User: An arginine on a helix of enamine/imine deaminase, from Pseudomonadota, sits between two loops of a nanobody. How do the proteins meet?

Target: MEIKRFLIEDQMKPVSHYCHSVRAGELIWVSGIVGMTADGHIPEDTKSQFDIALDAMDVCLRAAGGRPHTVTKVQIFLTDISERGLINPAREVYFGEHRPASTLVEVSALVDPRMKVEIECMGIAV

Starting nanobody: QVQLQESGGGLVQAGGSLRLSCAASEREFGPYHRGWYRQAPGKEREFVATISLFGRTKYADSVKGRFTISRDNAKNTVYLQMNSLKPEDTAVYYCAAIDPFEGKEEHYWGQGTQVTVSS

Structure prediction before any mutation:
């Protein structure tokens, strides 16, 4: 089974020892992505951060051969679980009728105090 | 697979405005990042603007401040508002759906719409 590791030019460079996504056979893992633009901007609000993170997750997923309808599992980490309703519209637009398995939890912190959301996913290559 | 249909091109005087539209016929594989490119006679197709799924934009330097890309996900349609048009903006404008498959950017192209800016 071949393992492919993807680093995508136009995405935020990994700041630690990881790549953007991994494919093993037809299985895909996308690294946790926060709501920060490639040039380092972090919006103040959770909705804007999630939109940025989901845009980036899509690019990393597609690079490995996945598509929104082939995502099997998402994990979403919020620093304030009461804000979970703010990210639902983007989730609905992205996944449509192909609802993935999902974990959504509150965490005490992300890597930078300004960060309010992180998302990762697993999927199947087309 | 995805089919794209541009509209809104035409002839306009320098300093004028046009709004291009591009509807996508296919939603099977979810939303795409979208873009506008243009090709003048005898030149290679060049980047104009892109928009992510949720509205983050990039522009070529030559159009910044004059062109605005936007999208309506409910209509599966992307727009290019072109203001302060110059003769050098004359080109066939192509919309694209962008798919970064296996480290490459694959583009699904529309047929193009002619924009002509007279001096």

Reply: That is target R62, contacted by the binder's CDR1 and CDR3 loops. In CDR3, D99 forms salt bridges with target R62 and R67, and E102 with target R23. CDR2 hydrogen-bonds to target D55, with binder F54 against target L54, A90 and V93. Structures and binding changes are not measured, but reflect a prediction model's assessment of each variant's interface.

User: What follows from the binder mutations Y to S at position 32 and P to H at position 100?

Reply: Predicted affinity rises, making this the current lead. Binder S32 trades packing on target R62 for a hydrogen bond to D58. Binder H100 rests on target V59 and A63, without proline's backbone bond to A63. Either mutation could be responsible.

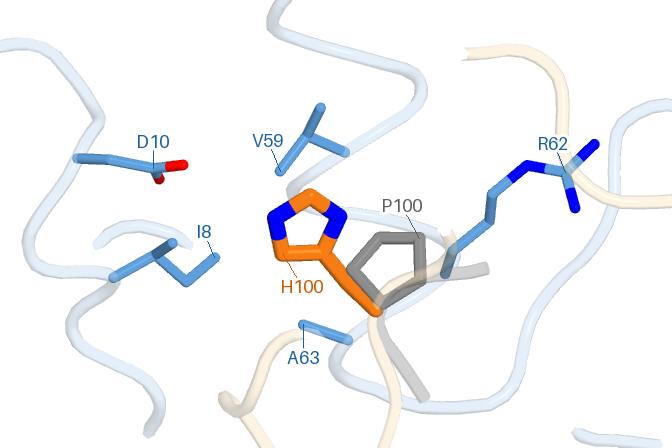
P to H at position 100, with the old side chain gray, the new one orange, and target residues including V59 and A63 blue. Only one of the repeated predictions is pictured each time, with dashes for its possible hydrogen bonds; only those that persist from model to model count as bonds in the text.

User: And L to Y at position 53 with H to N at position 100?

Reply: Predicted affinity falls. Binder position 53 shifts from target Y94 to V93, which binder F54 stops touching, and N100 loses target V59. Poorer nonpolar packing is a likely cause.

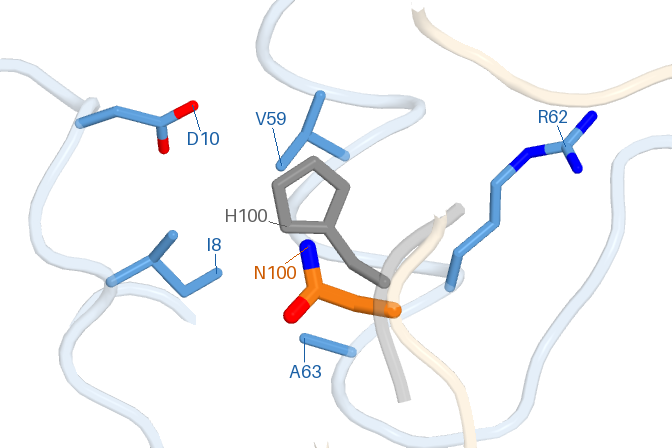
H to N at position 100, near target V59 and A63.

User: What about F to D at position 29 and R to Y at position 56?

Reply: Predicted affinity holds steady, so the lead stays. Binder D29 contacts target R67 instead of P68, H69 and H98. Binder Y56 still touches target I52 and adds a hydrogen bond to the S48 backbone. Gains and losses may cancel.

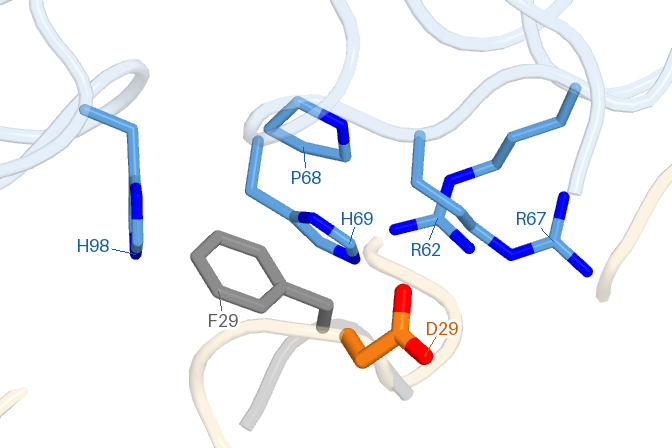
F to D at position 29, near target R67, P68 and H69.

User: How do D to N at position 99 and E to R at position 102 fare?

Reply: Predicted affinity falls sharply. Neutral binder N99 loses the salt bridges to target R62 and R67. Binder R102 replaces a bridge to target K4 with positive charge beside K4 and R23. This basic patch appears to favor acidic partners.

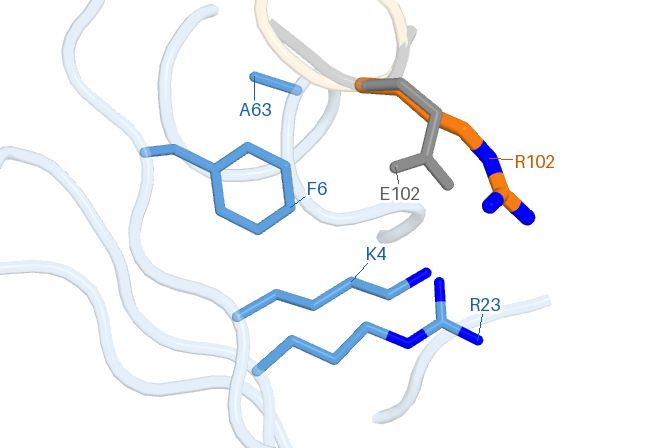
E to R at position 102, near target K4 and R23.

User: What of G to W at position 30 and E to Y at position 102?

Reply: Predicted affinity is lower. Binder positions 29 and 30 lose their backbone bonds to target R62, perhaps because tryptophan reshapes the loop. Binder Y102 lies against target F6 and hydrogen-bonds to R23, but gives up the K4 salt bridge.

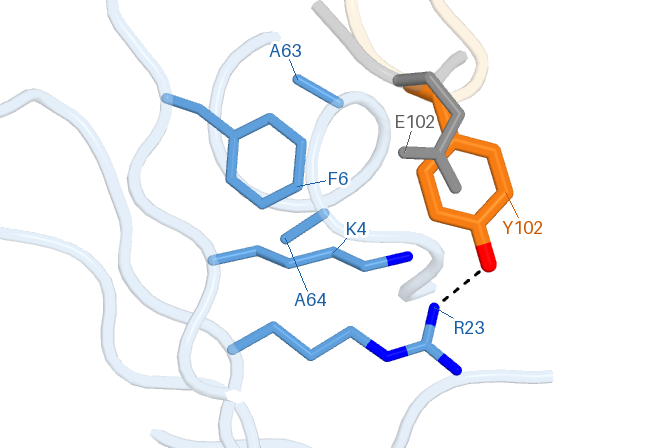
E to Y at position 102, near target F6 and R23.

User: This step combines S to Y at position 52, R to T at position 56 and H to I at position 100. What happens?

Reply: Predicted affinity is higher, and all three enter the current lead. Binder Y52 gives up a hydrogen bond to target D55 but reaches V59. Binder T56 leaves target I52 to bond with D55 through backbone and side chain. Binder I100 adds packing on target R62 and a backbone bond to R67. No mutation can be credited alone.

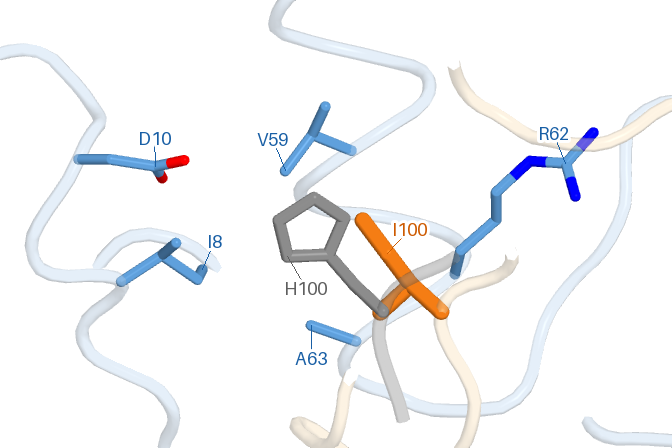
H to I at position 100, near target V59, R62 and A63.

User: And L to T at position 53 with T to V at position 56?

Reply: Predicted affinity falls. The shorter binder T53 loses target Y94. Binder V56 gains target I52 but lacks the hydroxyl that bonds to D55. Either loss could matter.

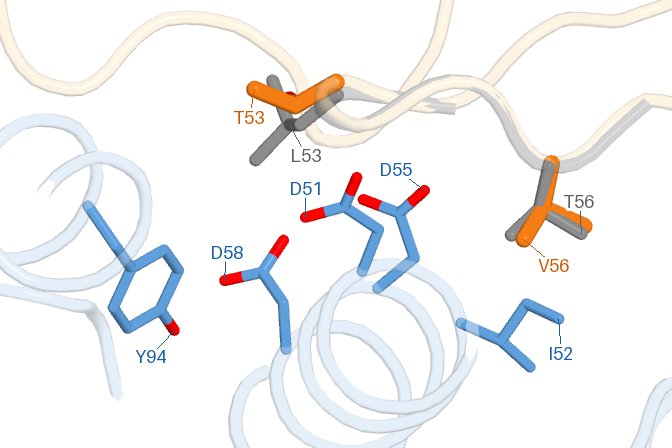
T to V at position 56 and L to T at position 53, near target D55 and Y94.

User: What about Y to N at position 52 and G to N at position 55?

Reply: The pair lowers predicted affinity. Binder N52 loses target V59, and binder positions 53 to 55 lose their backbone bonds to target D55. Asparagine may distort the turn around that aspartate.

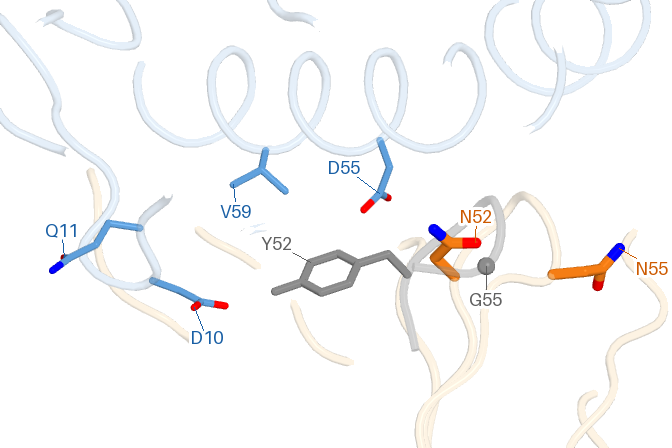
Y to N at position 52 and G to N at position 55, near target D55 and V59.

User: How about L to I at position 53 and E to W at position 102?

Reply: Predicted affinity is lower. Binder I53 keeps target Y94, while W102 exchanges the salt bridge with target R23 for packing. The missing charge may contribute, as may CDR1's lost contacts with target R62.

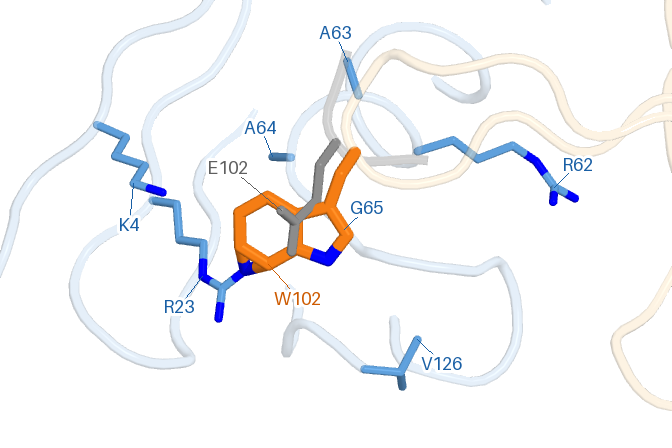
E to W at position 102, near target R23 and G65.

User: What if E to W at position 102 comes with F to I at position 54?

Reply: Here too, predicted affinity falls. Binder I54 no longer reaches target A90. Binder W102 spreads over target K4, F6 and R23 without a salt bridge, and that packing apparently cannot offset the losses.

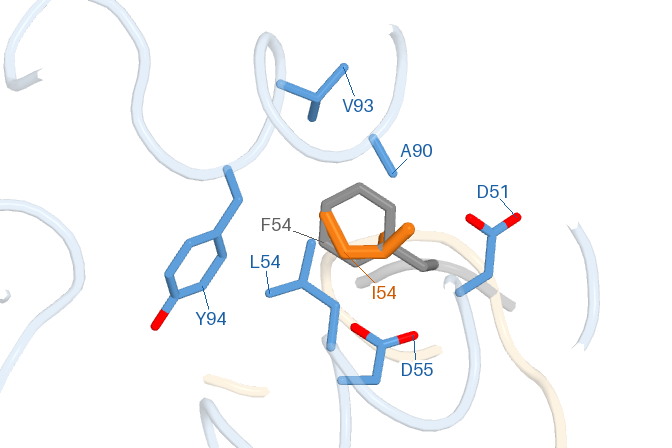
F to I at position 54, near target L54, A90 and V93.

User: And Y to F at position 52 with G to A at position 55?

Reply: Predicted affinity is about the same, and neither is kept. Binder F52 retains the packing on target D55 and V59. Binder A55 preserves the backbone bond to target D55 and touches D51, suggesting room for a methyl group.

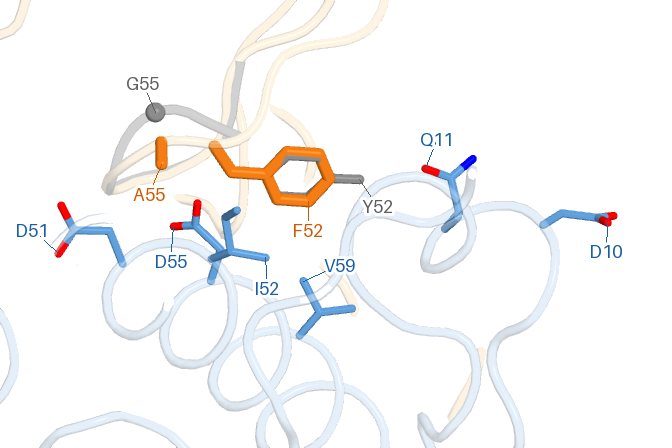
Y to F at position 52 and G to A at position 55, near target D51, D55 and V59.

User: What comes of S to W at position 32, G to Y at position 103 and E to N at position 105?

Reply: Predicted affinity falls. Binder W32 loses target R62, Y103 swaps a backbone bond to target A63 for packing on V126, and binder N105 bonds to target R67, no longer placing like charge near D10. The nanobody shifts and its D99 loses its salt bridges, possibly because of the added bulk.

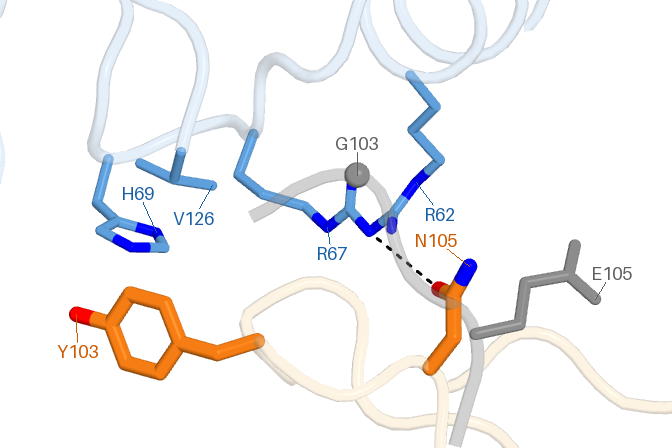
G to Y at position 103 and E to N at position 105, near target R67 and V126, with the old binder overlaid on the new pose.

User: What about P to L at position 31 and K to G at position 104?

Reply: Predicted affinity rises, and this becomes the current lead. Binder position 31 only grazes target R62 before and after, and 104 has no lasting contact, so their own contacts don't explain it. Elsewhere, binder E102 gains a salt bridge to target K4, while binder G103 loses its bond to target A63.

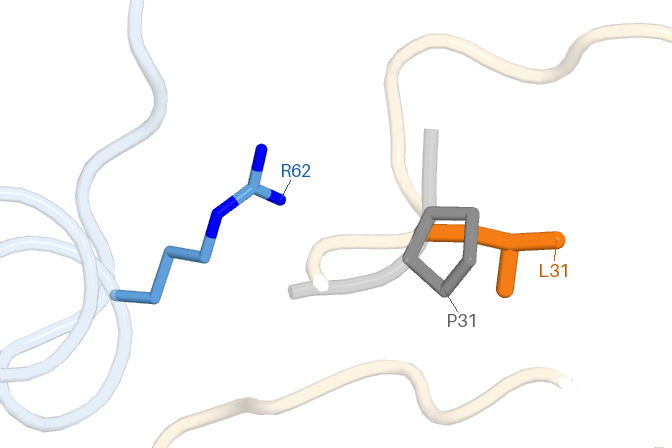
P to L at position 31, near target R62.

User: And G to R at position 30 with T to V at position 56?

Reply: Predicted affinity is lower. Binder R30 loses glycine's backbone bond to target R62 and merely brushes V93. Binder V56 again forfeits the hydroxyl bond to target D55. Both losses plausibly count.

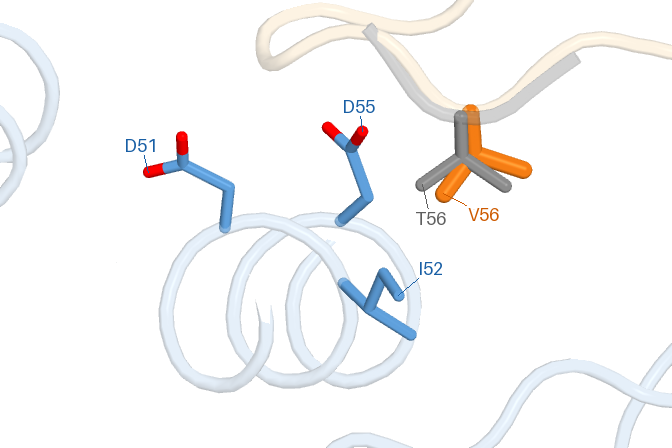
T to V at position 56, near target I52 and D55.

User: How do L to H at position 53 and I to Y at position 100 fare?

Reply: This step lowers predicted affinity. Binder H53 loses target Y94, and Y100 trades the backbone bond to target R67 for a hydrogen bond to D10. The aliphatic residues may fit these surfaces better.

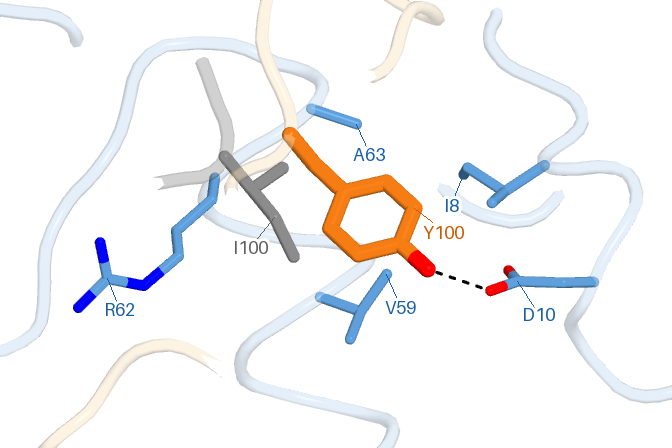
I to Y at position 100, near target D10, V59 and R62.

User: What of S to Y at position 32, Y to A at position 52 and T to S at position 56?

Reply: Predicted affinity is essentially unchanged, so the lead stands. Binder Y32 loses target R62 and binder A52 loses target V59, but serine keeps threonine's bonds to target D55. The ring at position 52 seems dispensable here.

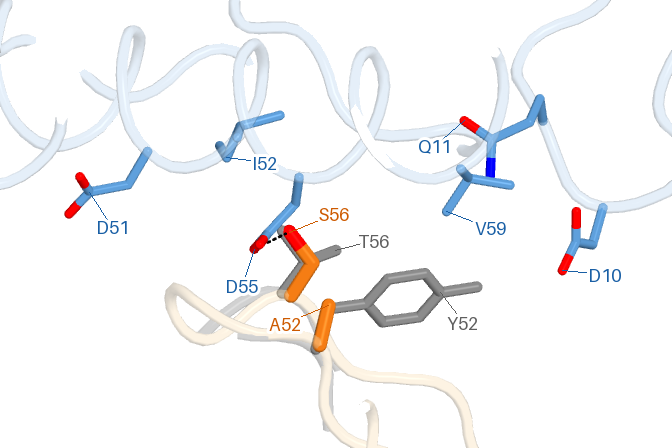
T to S at position 56 and Y to A at position 52, near target D55 and V59.

User: And F to I at position 54 with I to W at position 100?

Reply: Predicted affinity is far lower. Binder I54 again misses target A90. Binder W100 reaches target I8 but loses A63 and the R67 bond, while binder E102 loses its bridge to target R23. Tryptophan may be too large to let CDR3 settle.

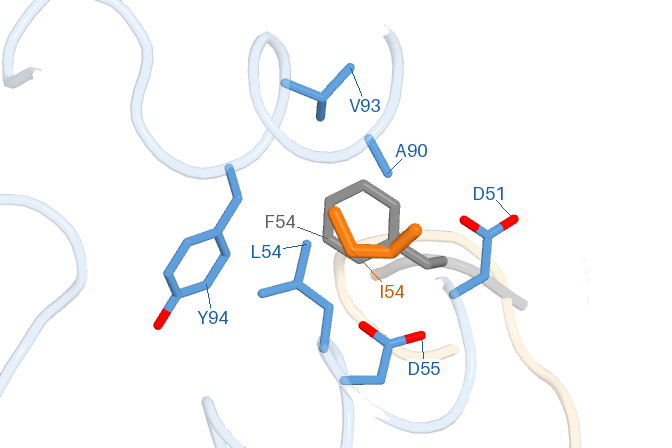
F to I at position 54, near target A90, V93 and Y94.

User: Which design is best overall, and what does this target want?

Reply: The best has far higher predicted affinity than the start, and carries L31, S32, Y52, T56, I100 and G104: QVQLQESGGGLVQAGGSLRLSCAASEREFGLSHRGWYRQAPGKEREFVATIYLFGTTKYADSVKGRFTISRDNAKNTVYLQMNSLKPEDTAVYYCAAIDIFEGGEEHYWGQGTQVTVSS

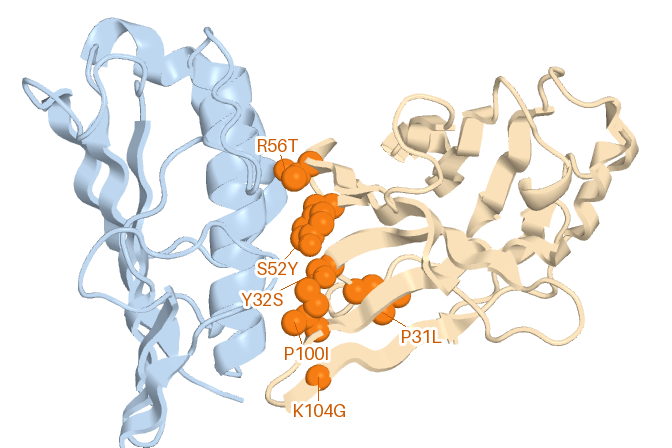
The final complex, with the target pale blue, the binder pale orange and side chains that differ from the start as orange spheres.

Mutations always come in groups here, so individual preferences are inferences. In binder CDR2, the predictions favor a turn whose backbone bonds to target D55, with a small residue at position 55 and a hydroxyl at 56. They favor binder L53 against target Y94, and binder F54 reaching target A90.

In CDR3, they favor acidic D99 and E102 facing target R67, K4 and R23, and a medium-sized nonpolar residue at binder position 100 over target V59, R62 and A63. In CDR1, glycine at 30 keeps a backbone bond to target R62.

They disfavor removing or reversing those acidic charges, shrinking F54, and placing bulky side chains at binder positions 30 or 100.